# Designing a minibinder against phosphoglycerate mutase

The surface that the binder covered on phosphoglycerate mutase from Jeotgalibacillus was a mixture of short helices and loops, with aromatic and aliphatic side chains lying among polar and charged ones. All structures and binding effects described here were computed, and none was measured in a laboratory.

Target sequence: MESDTRVVLSLYRHGVTKENQDKVYIGWSDVSISQDGIDRLHETKQHRPDAERVVISDLKRCVESADILFPDQPKIQHRGLREINFGEWEGRKADELQKREDFAEWLNNPELMQPENGESFKDFSARVMEAWNTIREWCVHDEIRDIAILAHGGPIRKLLTELAPEEKDFWDWKPLHGEGLTLVWKDAESFGRGDRCTLLSAVPTTANENG

Starting binder, 77 residues: MTPFEEVLKLLGGKDSEEFLKIIERVKEEIEKEGRPLSKEERRRIAIDVARELDLESFEDPQDFIAFMFALLSLFER

Here is the predicted structure of the unmutated complex.
């Protein structure tokens, strides 16, 4: 019965938005996925692992994405899975922000600096880890072994940084829009302790790739 | 894979050559200071030089942020 003790977490990034494609910063801005985002999610749906529990960011692009990937399942919304709040930078194009002094200062000290009316990286990280600890505890208590989380680039990068078998810096992770990754623990005990998983793999996106 | 190779992988062909030029410019600007620089000072020079990057090669703003932190890691030591 050892295979019955494994825990699988699948992490999905919402489908691409028009704002993403236009190089516009979004965090808590509540925008919808694009048709390209919809199309990618349908490809991912065909090969995704089943999930017993689906937890999502409450932002609209994540709700829309989850309705595509898991149309017949309840979704538990958790606002702790929101993207970093970019505050006053939201709605602005990246080429404009690239030239601003406040953006340069943030790049130089992201742990403590923050966008005006936004979040520092420290506060963002703490919020995401609090949400993760809550989700992990729910799943342990209810003996859930197949979990899906659908969120944003930031939360997924944070979770990969803490949970993947390979230790990489936060920004070195490259979660793709509308695609997913699976993390596998050998058993519920290691998952419940918050140990790093033992296997990370991509969710396939096409029937031809199968793999 | 080294942080340098990760940066090149993000950009591909033409963009890789442009980023090599950026890295060389950063090294030159650091050397011009004529004194040991703090980590923060070196990172700031890299940020200032990189402001001239063409953002067309990035799929979204977070990819640019990821590139910037990879670039900055090259100049932490």
């Amino acid at each position: 019965m050892e295979s019955d003790t494994r825990v699988v977490l699948s992490l999905y990034r919402h489908g691409v938005t028009k704002e993403n494609q236009d190089k516009v910063y979004i965090g808590w801005s509540d925008v919808s996925i694009s048709q390209d985002g919809i199309d990618r999610l349908h490809e991912t749906k065909q090969h995704r692992p089943d999930a017993e529990r689906v937890v999502i960011s409450d932002l609209k692009r994540c709700v829309e994405s989850a309705d595509i990937l898991f149309p017949d399942q309840p979704k538990i919304q958790h606002r702790g899975l929101r993207e970093i709040n970019f505050g006053e930078w939201e709605g602005r194009k990246a080429d404009e922000l690239q030239k601003r002094e406040d953006f340069a200062e943030w790049l130089n000290n992201p742990e403590l600096m923050q966008p005006e009316n936004g979040e520092s990286f420290k506060d963002f990280s703490a919020r995401v880890m609090e949400a993760w600890n809550t989700i992990r505890e729910w799943c342990v208590h209810d003996e859930i072994r197949d979990i899906a989380i659908l969120a944003h680039g930031g939360p997924i990068r944070k979770l990969l940084t803490e949970l993947a078998p390979e230790e990489k810096d936060f920004w070195d992770w490259k979660p793709l829009h509308g695609e997913g990754l699976t993390l596998v623990w050998k058993d519920a005990e290691s998952f419940g302790r918050g140990d790093r998983c033992t296997l990370l793999s991509a969710v396939p996106t096409t029937a031809n790739e199968n793999g | 894979m080294t942080p340098f190779e990760e940066v090149l992988k993000l950009l591909g062909g033409k963009d890789s050559e442009e980023f090599l030029k950026i890295i060389e410019r950063v090294k030159e600007e650091i050397e011009k200071e004529g004194r040991p620089l703090s980590k923060e000072e070196r990172r700031r020079i890299a940020i200032d030089v990189a402001r001239e990057l063409d953002l067309e090669s990035f799929e979204d703003p977070q990819d640019f942020i990821a590139f910037m932190f990879a670039l900055l890691s090259l100049f932490e030591r």

The binder approached with its third and fourth helices and the loop between them. Helix 3 lay along the target's Gln98 to Asn108, while helix 4 reached Tyr25, Phe86 and Trp171. Each mutant was made from, and compared with, the parent, meaning the best design so far. Mutated positions always belong to the binder.

## Mutant 1

Aspartate in place of Glu40, glutamate in place of Leu55, tryptophan in place of Phe69 and glutamine in place of Leu72 were expected to weaken the complex greatly. No reliable pose emerged. Phe69 had rested on the target's Leu107, Pro110 and Trp171, where a larger ring may not fit, and the new charge at 55 may have been repelled by the target's Asp95.

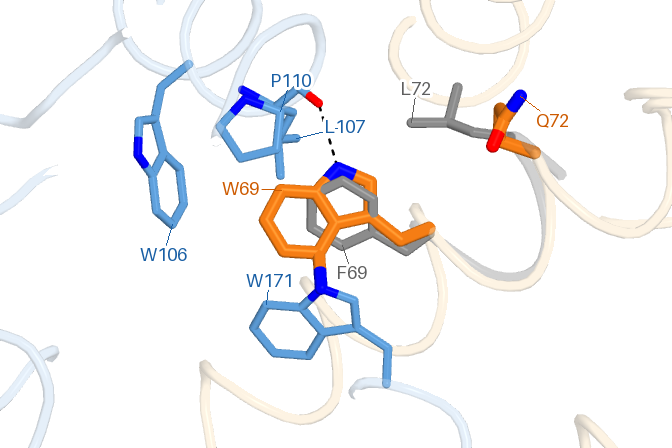
Tryptophan in place of Phe69 and glutamine in place of Leu72 near the target's Leu107, Pro110 and Trp171, with old side chains gray, new ones orange and target residues blue. Only one of the repeated predictions is pictured each time, with dashes for its possible hydrogen bonds; only those that persist from model to model count as bonds in the text.

## Mutant 2

Tyrosine in place of Leu10, with leucine in place of both Asp60 and Phe64, badly hurt predicted binding. The placement became uncertain. Leucine could not keep Asp60's salt bridge to the target's Arg13, and offered no ring where Phe64 had met the target's Gln98 and Phe103.

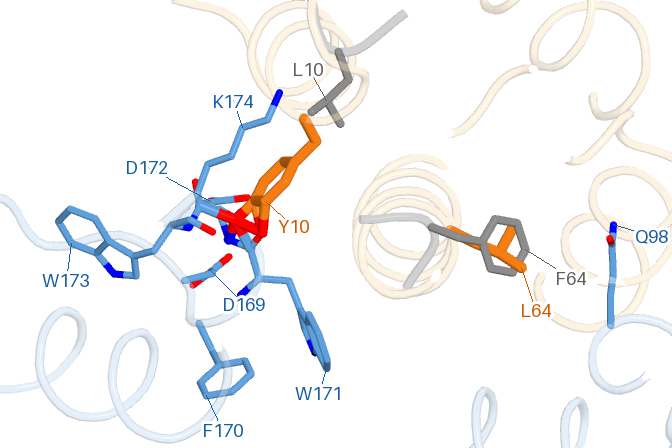
Tyrosine in place of Leu10 and leucine in place of Phe64, with the target's Gln98 and Asp169 to Lys174.

## Mutant 3

With tyrosine in place of Arg44, methionine in place of Leu55, glutamine in place of Glu56 and tryptophan in place of Glu59, modelled binding came out far weaker than the parent's. No convincing complex formed. Tyrosine lacked the charge that had paired Arg44 with the target's Glu101, though the loop mutations may also have contributed.

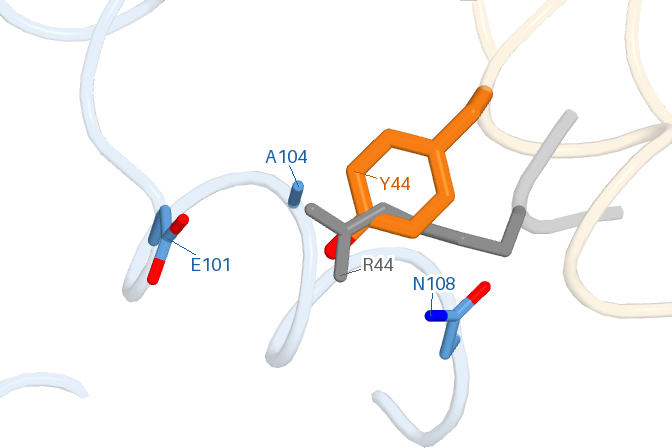
Tyrosine in place of Arg44 beside the target's Glu101, Ala104 and Asn108.

## Mutant 4

Tyrosine in place of Arg43, glutamate in place of Gln62 and Ala66, and serine in place of Ile65 left a much weaker predicted binder. Its pose was unresolved. Ile65 had nestled among the target's Tyr25, Phe86, Trp106 and Trp171, a hydrophobic site that serine would fill poorly. Glutamate at 62 would also face the target's acidic Glu83.

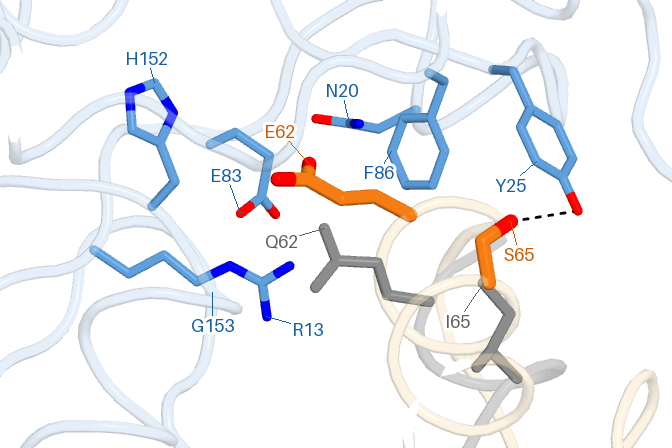
Glutamate in place of Gln62 and serine in place of Ile65 near the target's Tyr25, Glu83 and Phe86.

## Mutant 5

Lysine in place of Arg42 and Phe69, with serine in place of Gln62 and Glu76, was expected to destabilize the complex severely. The binder found no dependable position. Serine was probably too short for Gln62's hydrogen bonds to the target's Glu83 and Arg157, and lysine at 69 brought charge to a nonpolar patch.

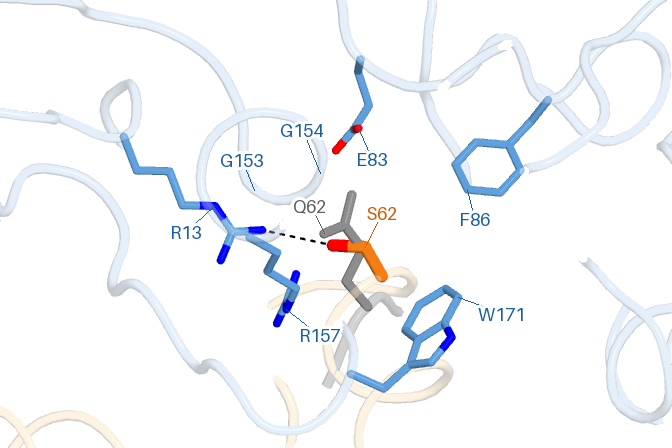
Serine in place of Gln62 near the target's Glu83, Arg157 and Trp171.

## Mutant 6

Arginine in place of Glu40, alanine in place of Leu55 and serine in place of Asp60 were roughly neutral for predicted binding. Ser60 hydrogen-bonded to the target's Arg13, suggesting that the salt bridge was dispensable. Ala55 moved from the target's Ala94, Asp95 and Gln98 to Lys23. New loop contacts with the target's Lys23 and His177 may have offset losses at its Arg157 and Trp171. The parent was kept.

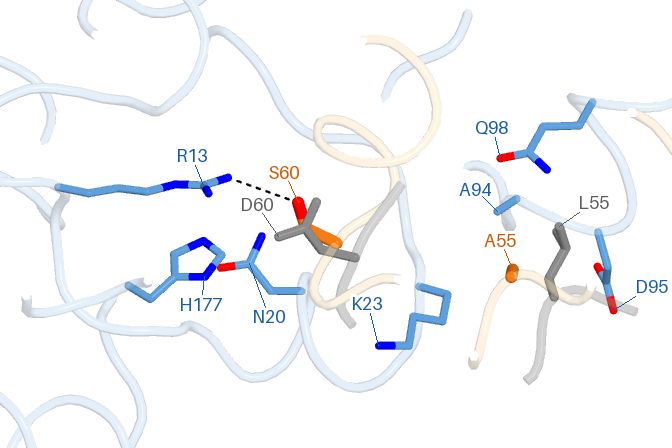
Serine in place of Asp60 and alanine in place of Leu55, with the target's Arg13, Asn20, Lys23 and Ala94.

## Mutant 7

With asparagine in place of Thr2, glycine in place of Glu40, tyrosine in place of Arg43 and alanine in place of Leu55, computed binding fell far below the parent's. No pose could be trusted. Since Ala55 had been tolerated in mutant 6, likelier causes were glycine loosening helix 3 or the loss of Arg43's hydrogen bonds to the target's Asn108 and Leu107 backbone.

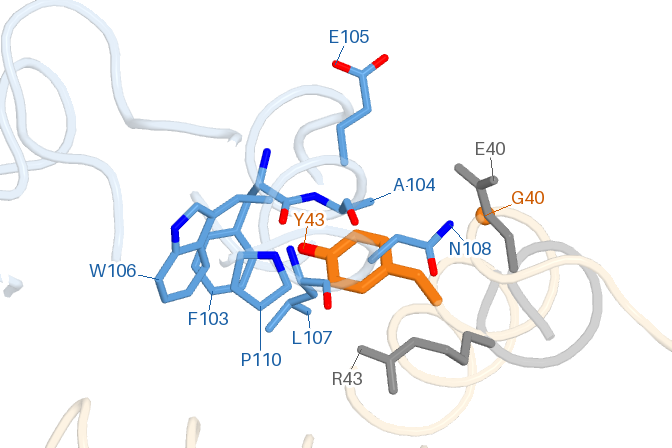
Tyrosine in place of Arg43 and glycine in place of Glu40, laid onto the parent's pose beside the target's Leu107 and Asn108.

## Mutant 8

Tyrosine in place of Arg44, leucine in place of Glu59 and Gln62, and asparagine in place of Phe64 made a far poorer binder in the prediction. The docking was unclear. Leucine could not reproduce Gln62's hydrogen bonds, and Arg44's charge and Phe64's ring disappeared too, so the cause could not be assigned.

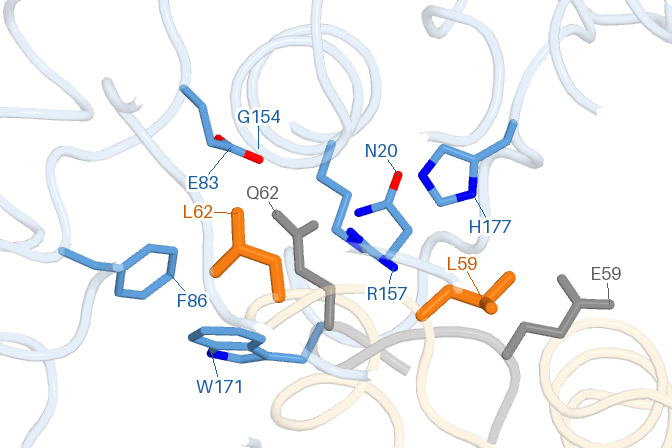
Leucine in place of Gln62 and Glu59 near the target's Asn20, Glu83, Arg157 and His177.

## Mutant 9

Alanine in place of Glu40, methionine in place of Ala50, valine in place of Gln62 and leucine in place of Phe69 were expected to weaken the complex. Again the pose was uncertain. Valine offered nothing polar to the target's Glu83 and Arg157, while leucine preserved the hydrophobic character of position 69 with less surface.

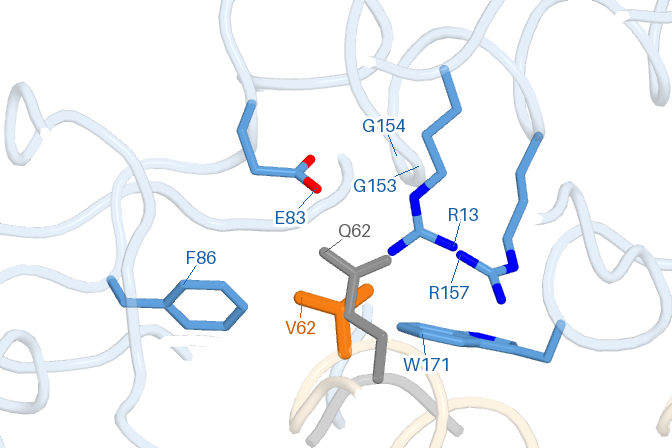
Valine in place of Gln62 near the target's Glu83, Arg157 and Trp171.

## Mutant 10

Aspartate in place of Glu18, serine in place of Ile65, glutamate in place of Ala66 and asparagine in place of Phe69 sharply reduced predicted binding. No stable arrangement was identified. The three helix 4 residues had all leaned on the target's Trp171, and making them polar probably dismantled the hydrophobic core of the interface.

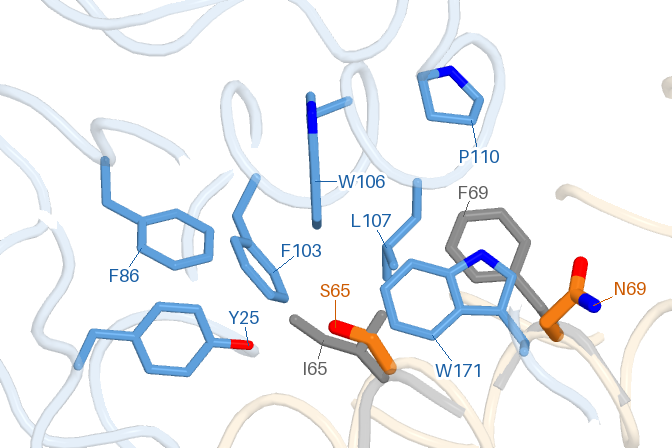
Serine in place of Ile65 and asparagine in place of Phe69, with the target's Phe86, Trp106, Leu107 and Trp171.

## Mutant 11

With tyrosine in place of Ala50, phenylalanine in place of Pro61 and tryptophan in place of Phe64, modelled binding came out weaker than the parent's. Tyr50 added packing on the target's Gln98 and Leu107, Phe61 reached its Leu97 and Phe103, and Trp64 kept the old partners. However, the binder's Ile65 lost the target's Tyr25 and Phe86, so the added bulk may have displaced it.

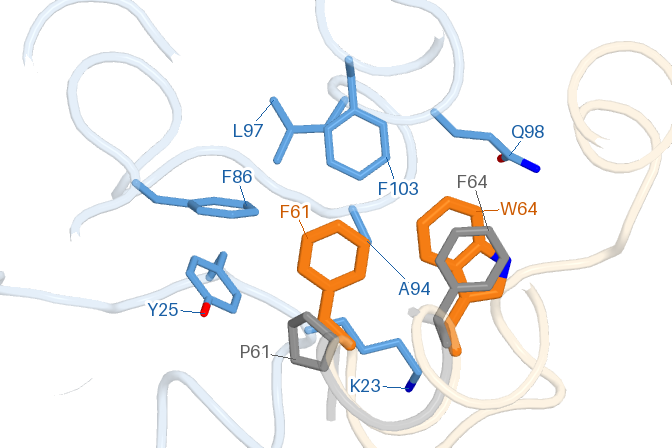
Phenylalanine in place of Pro61 and tryptophan in place of Phe64 near the target's Tyr25, Leu97 and Phe103.

## Mutant 12

Tyrosine in place of Glu59, leucine in place of Phe64 and tryptophan in place of Ala66 left a much weaker predicted binder. It had no well-defined pose. Ala66 had sat against the target's Trp171, probably with little room for an indole, and position 64 again lost its ring.

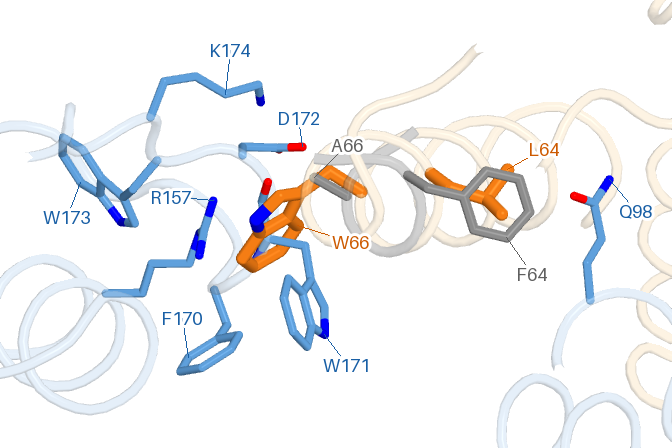
Tryptophan in place of Ala66 and leucine in place of Phe64, laid onto the parent's pose near the target's Gln98 and Trp171.

## Mutant 13

Asparagine in place of Arg44, glycine in place of Glu59 and isoleucine in place of Phe64 were expected to weaken the complex considerably. The placement was doubtful. Asparagine could not form a salt bridge with the target's Glu101, glycine may have slackened the loop, and branched isoleucine was probably a poor substitute for a flat ring.

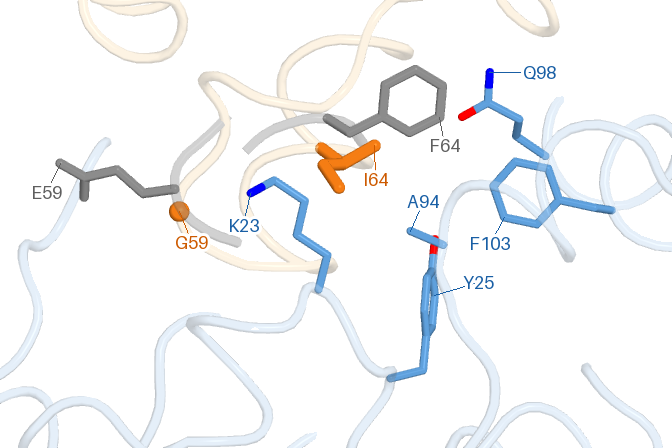
Isoleucine in place of Phe64 and glycine in place of Glu59, with the target's Lys23, Gln98 and Phe103.

## Mutant 14

Tyrosine in place of Leu10, isoleucine in place of Leu55, glutamate in place of Pro61 and lysine in place of Ser73 helped predicted binding. Ser73 had made no lasting contact, whereas Lys73 formed salt bridges with the target's Asp169 and Asp172. Glu61 kept proline's packing on the target's Lys23 and Tyr25 and added a hydrogen bond to Asn20.

Ile55 stayed on the target's Ala94 and Asp95, and Tyr10 made no consistent contact. Elsewhere, the binder's Glu56 paired with the target's Lys23, and its Gln62 bonded to the target's Arg13. The added polar interactions plausibly explained the gain, though no mutation was isolated. All four were carried into the new parent.

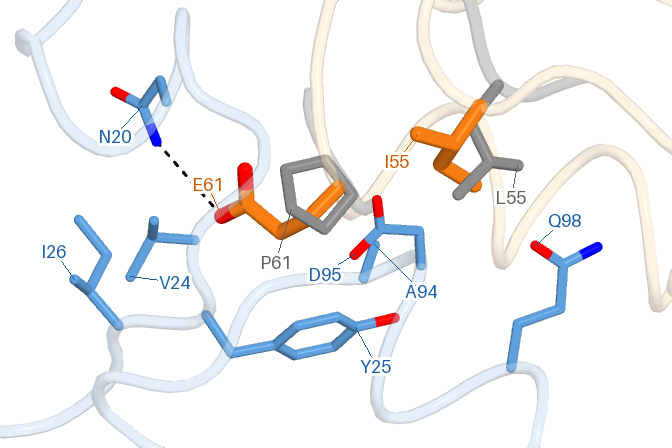
Glutamate in place of Pro61 and isoleucine in place of Leu55 near the target's Asn20, Tyr25, Ala94 and Asp95.

## Mutant 15

With phenylalanine in place of Glu40, leucine in place of Phe58 and histidine in place of Phe64, computed binding came out stronger than the parent's. His64 still lay against the target's Phe103, added packing on Tyr25 and Ala94, and hydrogen-bonded to Tyr25 and Gln98. A compact, polar ring seemed to suit this mixed site.

Leu58 kept its backbone hydrogen bond to the target's Lys23 and now packed on it too, while Phe40 made no regular contact. The three mutations shared the credit, and this mutant became the parent.

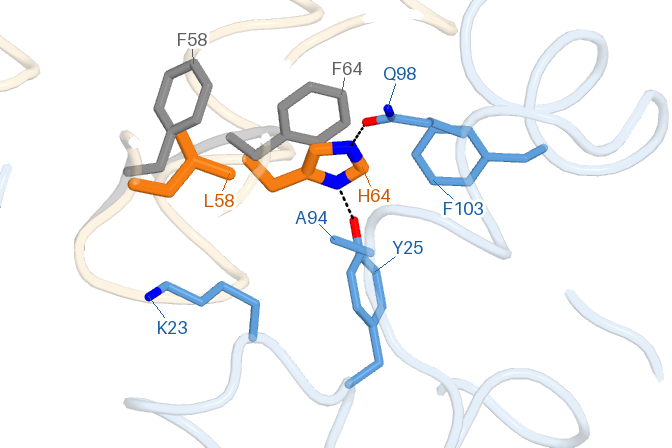
Histidine in place of Phe64 and leucine in place of Phe58, with the target's Lys23, Tyr25, Gln98 and Phe103.

## Mutant 16

Isoleucine in place of Glu6, valine in place of Ile47 and phenylalanine in place of Ile55 left a far weaker predicted binder. The shorter Val47 no longer reached the target's Ala104 and Leu107. Phe55 abandoned the target's Lys23, Ala94 and Asp95 for Gln98, and the binder's Glu56 salt bridge and Leu58 packing with that lysine disappeared. Both helix 3 and the loop apparently lost their grip.

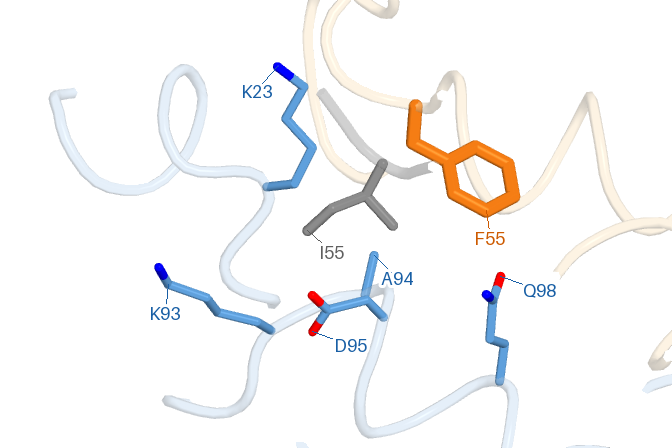
Phenylalanine in place of Ile55 near the target's Lys23, Ala94, Asp95 and Gln98.

## Mutant 17

Valine in place of Leu53, proline in place of Glu61 and phenylalanine in place of His64 were expected to weaken the complex. Val53 kept the backbone hydrogen bond to the target's Gln98. The two reversions removed side-chain hydrogen bonds to the target's Asn20, Tyr25 and Gln98, although Pro61 gained a backbone bond to Tyr25. Ile55 and Glu56 of the binder also lost contacts. The result supported polar side chains at 61 and 64 without separating their effects.

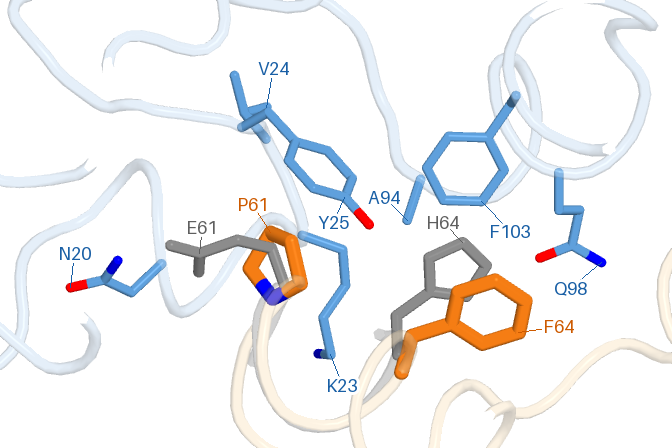
Proline in place of Glu61 and phenylalanine in place of His64 near the target's Asn20, Tyr25 and Gln98.

## The best design

Mutant 15 was the best overall, with a confidently modelled interface and far stronger predicted binding than the start. It carried Tyr10, Phe40, Ile55, Leu58, Glu61, His64 and Lys73.

Final binder: MTPFEEVLKYLGGKDSEEFLKIIERVKEEIEKEGRPLSKFERRRIAIDVARELDIESLEDEQDHIAFMFALLKLFER

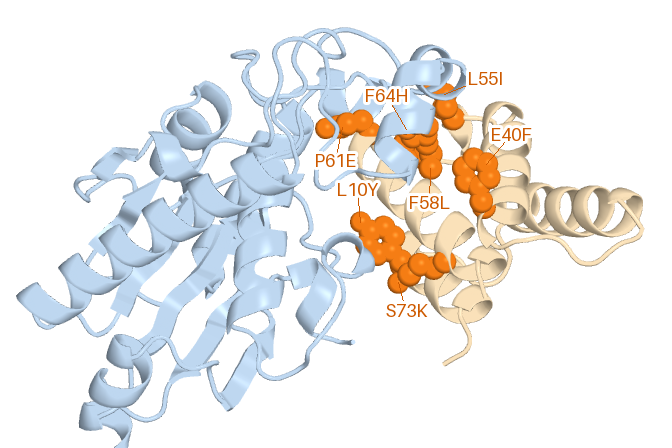
The whole final complex, with the target pale blue, the binder pale orange and side chains that differ from the start as orange spheres.

## What this target wants from a binder

The predictions favored a hydrophobic face on helix 4: Ile65 among the target's Tyr25, Phe86, Trp106 and Trp171, a small Ala66 against Trp171, and Phe69 on Leu107 and Pro110. The binder's Ile47 extended this face over the target's Ala104 and Leu107, while medium aliphatic residues at 55 and 58 seated the loop on the target's Lys23.

Around that core, they favored matched polar groups. The binder's Gln62 served the target's Arg13, Glu83 and Arg157, its Glu61 served Asn20, and its His64 served Tyr25 and Gln98. Arg43 hydrogen-bonded to the target's Asn108, and the binder's Arg44, Glu56 and Lys73 complemented the target's Glu101, Lys23 and Asp169/Asp172, respectively.

The predictions disfavored polar residues at 65, 66 and 69, aliphatic ones at 64, large rings at 55, 61 and 66, shortening Ile47, and replacing Arg43, Arg44 or Gln62. Because every mutant combined several mutations, these preferences remained inferences.